Reading an antibody interface with a NIPSNAP protein, swap by swap

The target is a NIPSNAP protein from Actinomycetes, or possibly one domain of it: MIYEEQTYTLQVGKVPVLMRAYEQRGLAVLHRHLGDLVGCWGVDLGGDIDEMVQVWRFADVEDRRQRRLSLAEDPDWVSFAGEYGHLITRRRMRLLSPASFSPLA

The starting binder is an antibody Fv with a heavy and a light chain: VH: QVQLQQSGPELEKPGASVKISCKASGYTRKWSAMNWVKQSHGKSLEWIGLIFEYPASTSYNQKFRGKATLTVDKSSSTAYMDLLSLTSEDSAVYFCARSSFSRNSFEYWGSGTPVTVSS VL: DIELTQSPAIMSASPGEKVTMTCSASSSSGFVHWYQQKSGTSPKRWIYDTSKLASGVPGRFSGSGSGNSYSLTISSVEAEDDATYYCQQHPPPDWTFGSGTKVEIK

Residues are numbered sequentially along each chain, not by an antibody scheme, and those without a chain label belong to the target. Every structure and binding effect described here is computed, not measured.

The site includes a helical stretch from E23 to H33, the G35 to L37 loop, a patch formed by M1, R57, F58 and A59, and another helix bearing D63, Q66, R67 and S70. The heavy chain covers most of the first stretch and the loop. The light chain covers the patch and the other helix, and both chains reach R32. The starting design is the first running best.

The first variant combines heavy-chain S59L and R103N. The serine, in CDR-H2, hydrogen-bonds to target R32 and rests against it, while the CDR-H3 arginine sits near the like charge of target R57. Benchmarked against the running best, this variant ranks lower for predicted binding and is dropped. Leucine still touches R32 but cannot hydrogen-bond through its side chain, and the asparagine only grazes the target. Heavy-chain F101 also loses its backbone bond to target L37. These losses may outweigh any relief of charge repulsion.

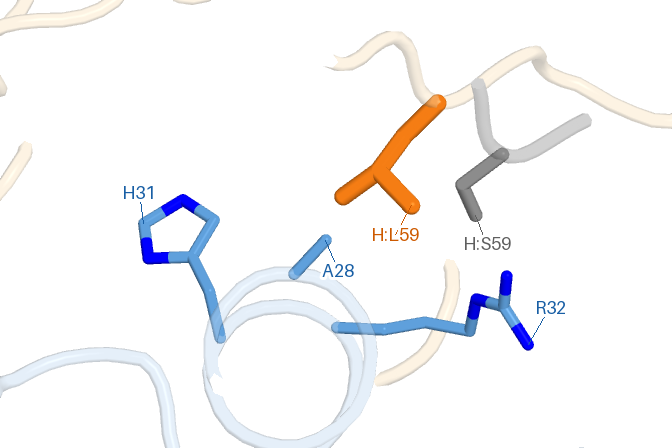
Heavy-chain S59L beside target A28, H31 and R32, with the old side chain in gray, the new one in orange and target residues in blue. The close-ups each come from a single predicted structure, whose polar contacts are dashed; some don't hold up in repeat predictions, and the text doesn't count them.

Next come heavy-chain S99L and light-chain F31L. The serine has no steady target contact, whereas the CDR-L1 phenylalanine lies against target M1, R57, F58 and A59. In our computational screen, the pair is predicted to weaken binding greatly. No reliable pose emerges, so there are no new contacts to read. Leucine may cover the patch less well than a broad ring, but the heavy-chain swap could also be responsible.

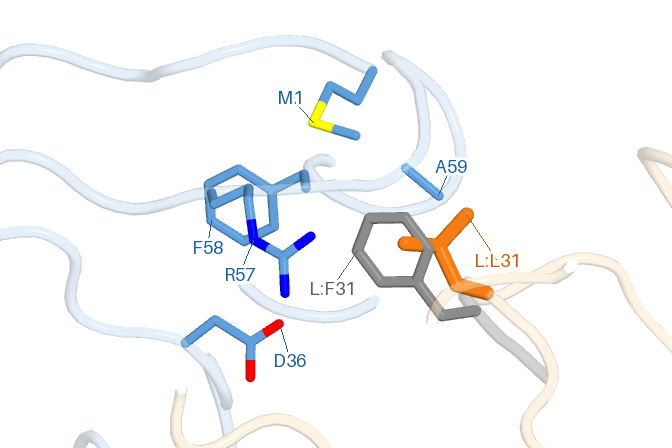
Light-chain F31L, laid onto the earlier design's pose, with target M1, D36, R57, F58 and A59.

Heavy-chain S59Y and F101R follow. The serine is the one bonded to target R32, and the CDR-H3 phenylalanine leans on target H31 while bonding backbone to backbone with L37. The combination is predicted to be strongly unfavorable for binding. Tyrosine touches R32 without the hydrogen bond, and arginine keeps neither of the phenylalanine's contacts. A long, charged side chain probably suits this spot poorly, though its effect is not isolated.

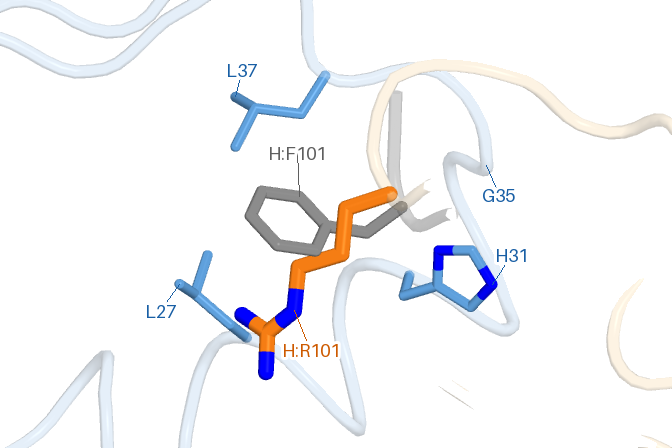
Heavy-chain F101R with target L27, H31, G35 and L37.

Light-chain S28P and G30N alter CDR-L1, where the old residues use their backbones to hydrogen-bond to target Q66 and D63, respectively. Under these swaps, predicted affinity for the target goes down. Proline only brushes Q66, and asparagine bonds to R67 instead of D63. Proline restricts the backbone and glycine allows unusual turns, so either replacement might disturb the loop's shape.

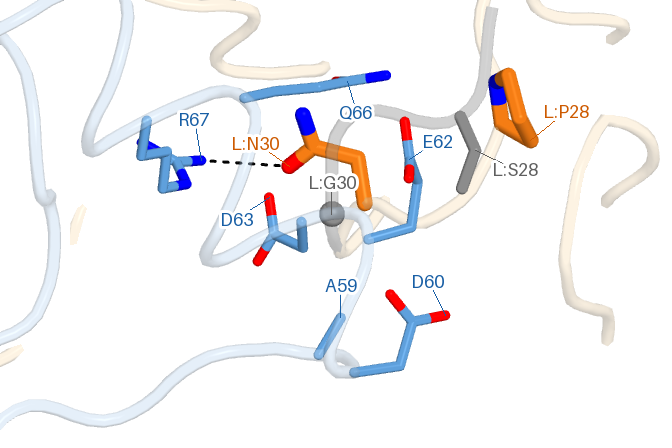
Light-chain S28P and G30N with target A59, D60, E62, D63, Q66 and R67.

Another variant pairs heavy-chain F52L and R103Y. The CDR-H2 phenylalanine contacts target A28 and H31, and the arginine lies near R57. Compared with the running best, it ranks lower for predicted binding. Leucine reaches L27 as well as A28 and H31, while tyrosine finds no steady partner. The pose shifts, giving light-chain D94 a salt bridge to target R32 but costing heavy-chain contacts with E23 and D36. The new contacts apparently do not repay the old, and again removing the arginine brings no evident benefit.

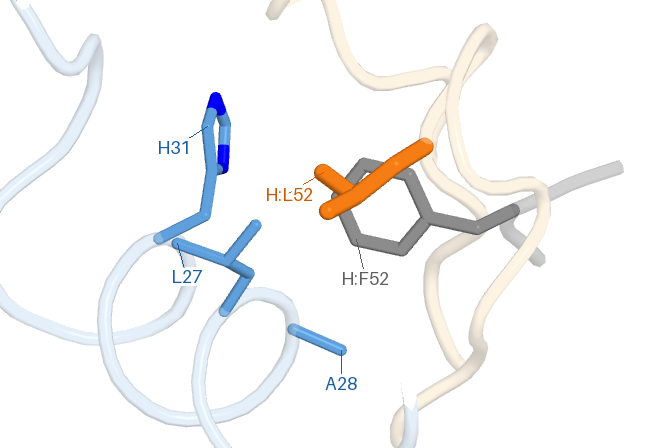
Heavy-chain F52L with target L27, A28 and H31.

Light-chain F31R and D49N both face target R57. The phenylalanine covers the patch around it, and the CDR-L2 aspartate forms a salt bridge with it, despite lying near negatively charged target D36. The screen predicts much weaker binding. The new arginine touches M1 and pairs with D36, but sits close to positive R57 and gives up F58 and A59. Asparagine makes no steady contact. Losing both the ring and the acid plausibly leaves R57 without suitable neighbors.

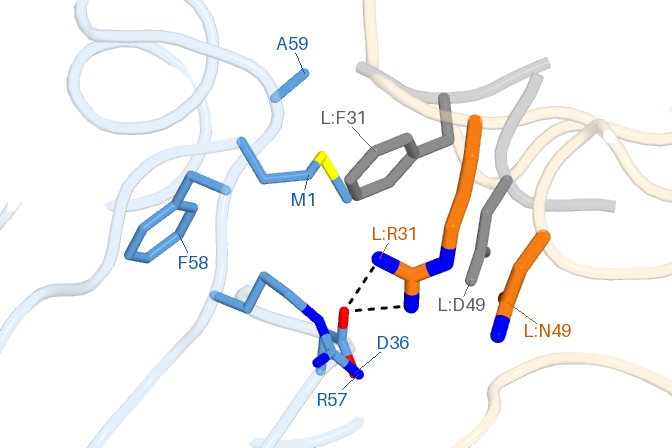
Light-chain F31R and D49N with target M1, D36, R57, F58 and A59.

Heavy-chain S102Y comes with light-chain K52R. The serine only skims target D36, L37 and R57, and the lysine is another positive charge near R57. The pair is predicted to be roughly neutral for binding and is not kept. Tyrosine meets target V38, and arginine hydrogen-bonds to the backbone of A105. These contacts may be too peripheral to matter much.

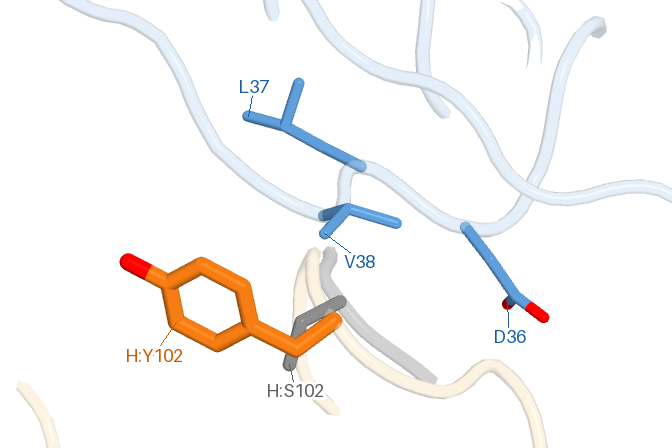
Heavy-chain S102Y with target D36, L37 and V38.

Heavy-chain F101L and S102R replace the ring against target H31 and its lightly engaged neighbor. Under these swaps, predicted affinity holds about steady, so the running best stands. Leucine preserves the H31 contact and the backbone bond to L37, and adds contact with target L27. Arginine merely brushes the surface. This suggests that heavy-chain position 101 can use a sizable hydrophobic side chain without needing a ring.

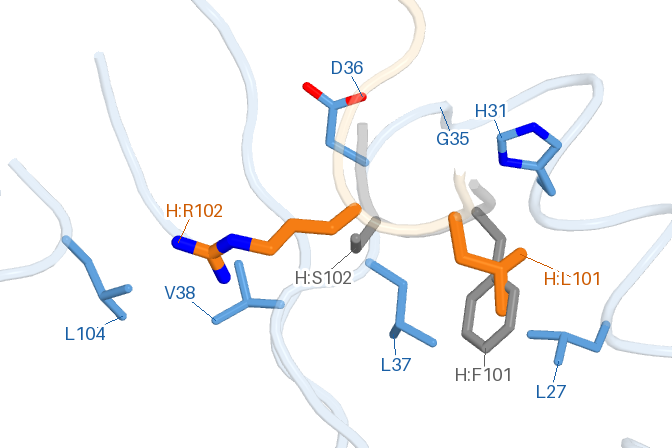
Heavy-chain F101L and S102R with target L27, H31, G35, D36, L37, V38 and L104.

Next are heavy-chain S105T and light-chain P92G. The serine has no steady target contact, while the CDR-L3 proline nestles against target H33, R67 and S70. Benchmarked against the running best, the variant ranks about equally for predicted binding and is set aside. Threonine remains unengaged, and glycine gives up most of the proline's contact. Light-chain P93 gains a backbone hydrogen bond to target R32, which may partly compensate.

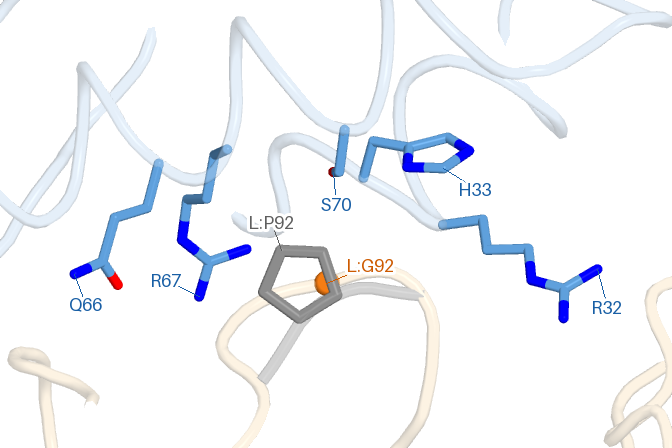
Light-chain P92G with target R32, H33, Q66, R67 and S70.

Heavy-chain S99H is tried with F101L. The serine makes no steady contact, and the phenylalanine holds target H31 and the L37 backbone. In our screen, this pair is predicted to strengthen binding, and it becomes the running best. The new histidine hydrogen-bonds to target H31, while leucine lies against L27 and H31 and keeps the L37 bond. Heavy-chain S59 draws away from target R32, and light-chain S29 gains contacts with D60 and E62. Since the leucine was neutral with a different partner, the histidine's bond is a likely contributor, though it is never tested alone.

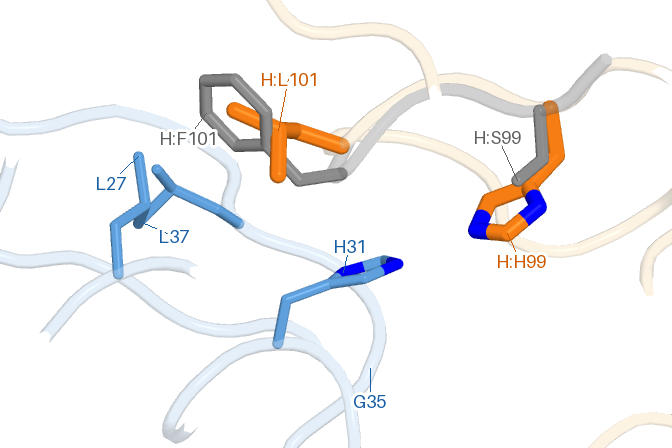
Heavy-chain S99H and F101L with target L27, H31, G35 and L37.

On that background come heavy-chain P55N and S102K. The CDR-H2 proline rests against target Q24, and the serine skims D36, L37 and R57. The combination is predicted to be about neutral for binding and is not kept. Asparagine hydrogen-bonds to the Q24 backbone, perhaps an even trade for the proline's contact. Lysine stays as loosely engaged as serine.

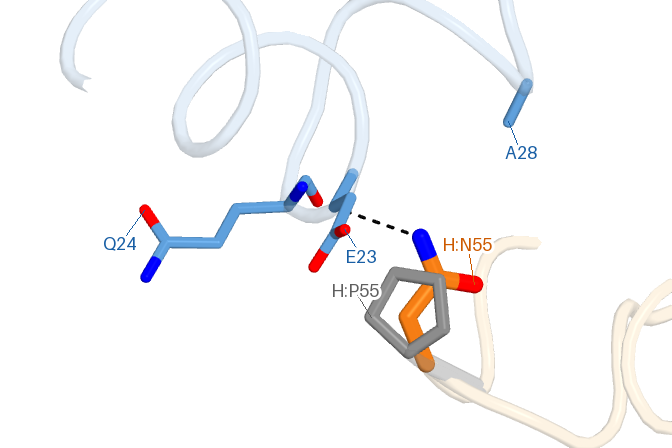
Heavy-chain P55N with target E23, Q24 and A28.

Heavy-chain L101T is paired with light-chain S29L. The leucine contacts target L27, H31 and the L37 backbone, while the serine hydrogen-bonds to D60 and Q66 and touches E62. Under these swaps, predicted affinity falls sharply. The pose moves, and both new residues make only glancing contact. Threonine may be too short and polar for its site, and leucine is a poor chemical match for acidic neighbors, so either could be at fault.

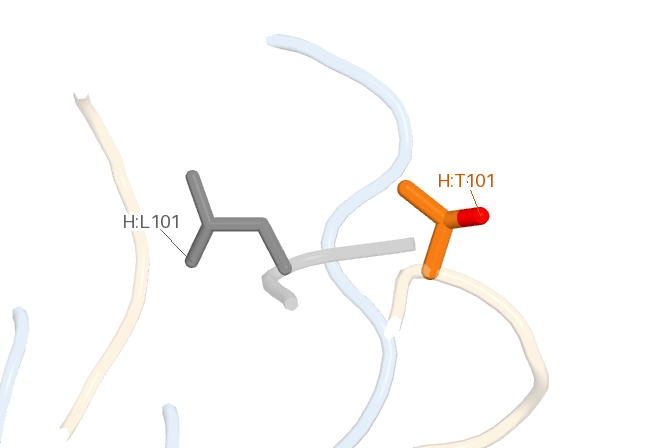
Heavy-chain L101T, with the old binder laid onto the new pose and no target residue near enough to draw.

Heavy-chain W31H and light-chain H90D act on separate parts of the site. The CDR-H1 tryptophan lies against target E23 and L27. The CDR-L3 histidine touches R32 and R67, hydrogen-bonding to the backbone of R32 and to R67. Against the running best, the variant ranks far lower for predicted binding. The modelled pose is too uncertain to interpret. An acid near two arginines sounds attractive, but it may not reproduce the histidine's fit, and shrinking the tryptophan could be costly too.

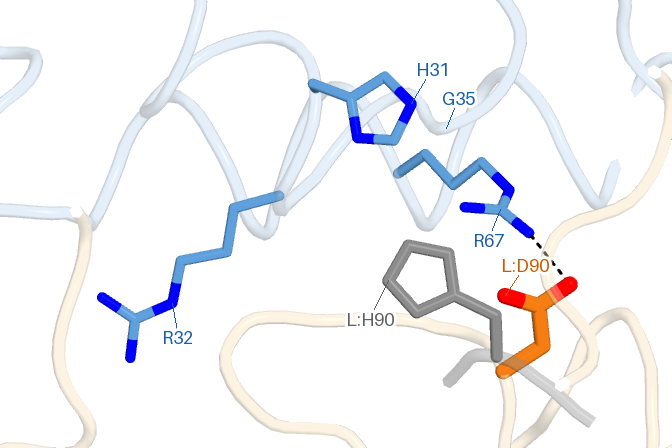
Light-chain H90D with target H31, R32, G35 and R67.

Heavy-chain A33I is combined with P55N. The CDR-H1 alanine has no steady target contact, and the proline rests against target Q24. The screen predicts stronger binding, and this variant becomes the running best. Isoleucine just reaches target H31, and asparagine now hydrogen-bonds to the backbone of E23. The asparagine was neutral with another partner, so isoleucine may help by settling the neighboring loops, but the contacts alone do not explain the gain.

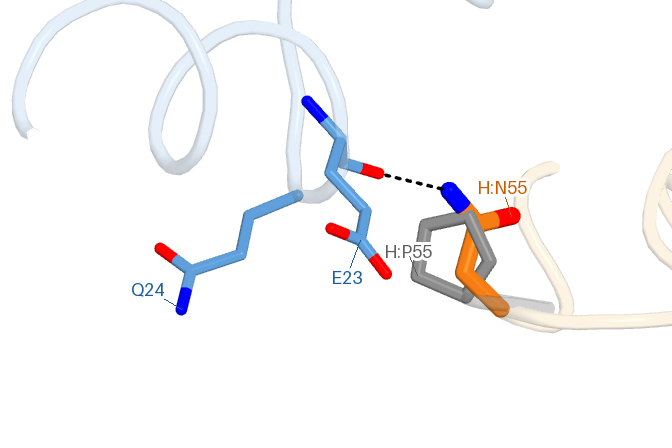
Heavy-chain P55N with target E23 and Q24.

Heavy-chain F52R and light-chain F31H each replace a phenylalanine, the former against target A28 and H31, the latter against M1, R57, F58 and A59. The pair is predicted to be strongly unfavorable for binding. No dependable pose is found. Both swaps put a more polar group where a hydrophobic ring sat, a plausible cause, although their effects cannot be separated.

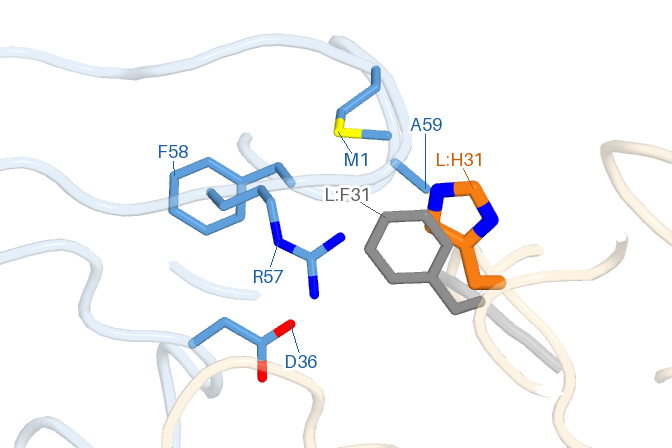
Light-chain F31H, laid onto the earlier design's pose, with target M1, D36, R57, F58 and A59.

The overall best carries heavy-chain A33I, P55N, S99H and F101L, and outranks the start in predicted binding with a confidently modelled interface: VH: QVQLQQSGPELEKPGASVKISCKASGYTRKWSIMNWVKQSHGKSLEWIGLIFEYNASTSYNQKFRGKATLTVDKSSSTAYMDLLSLTSEDSAVYFCARHSLSRNSFEYWGSGTPVTVSS VL: DIELTQSPAIMSASPGEKVTMTCSASSSSGFVHWYQQKSGTSPKRWIYDTSKLASGVPGRFSGSGSGNSYSLTISSVEAEDDATYYCQQHPPPDWTFGSGTKVEIK

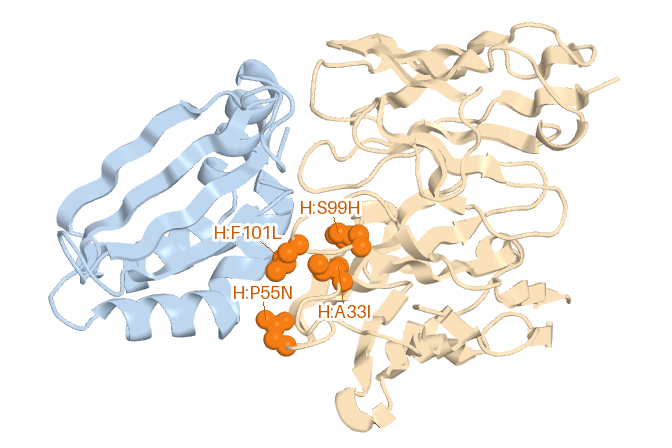
The whole final complex, with the target in pale blue, the binder in pale orange and side chains that differ from the start as orange spheres.

For this target, the predictions favor surrounding H31 and nearby L27 with hydrophobic side chains and a hydrogen-bonding partner. In the heavy chain, that means leucine or phenylalanine at 101 with its backbone bonded to target L37, histidine at 99 and isoleucine at 33, alongside the original W31 and F52. Heavy-chain N55 and K30 add a hydrogen bond and a salt bridge at target E23. In the light chain, the predictions favor keeping aromatic F31 on the M1 and R57 to A59 patch, acidic D49 opposite R57, and H90 between R32 and R67.

Because swaps come in pairs, these preferences are inferences. The predictions disfavor arginine or threonine at heavy-chain 101, replacing the interface rings, and remodelling light-chain 28 to 30. Removing a nearby like charge, as at heavy-chain R103, is no guarantee of improvement, while heavy-chain 102 accepts varied side chains with little predicted effect.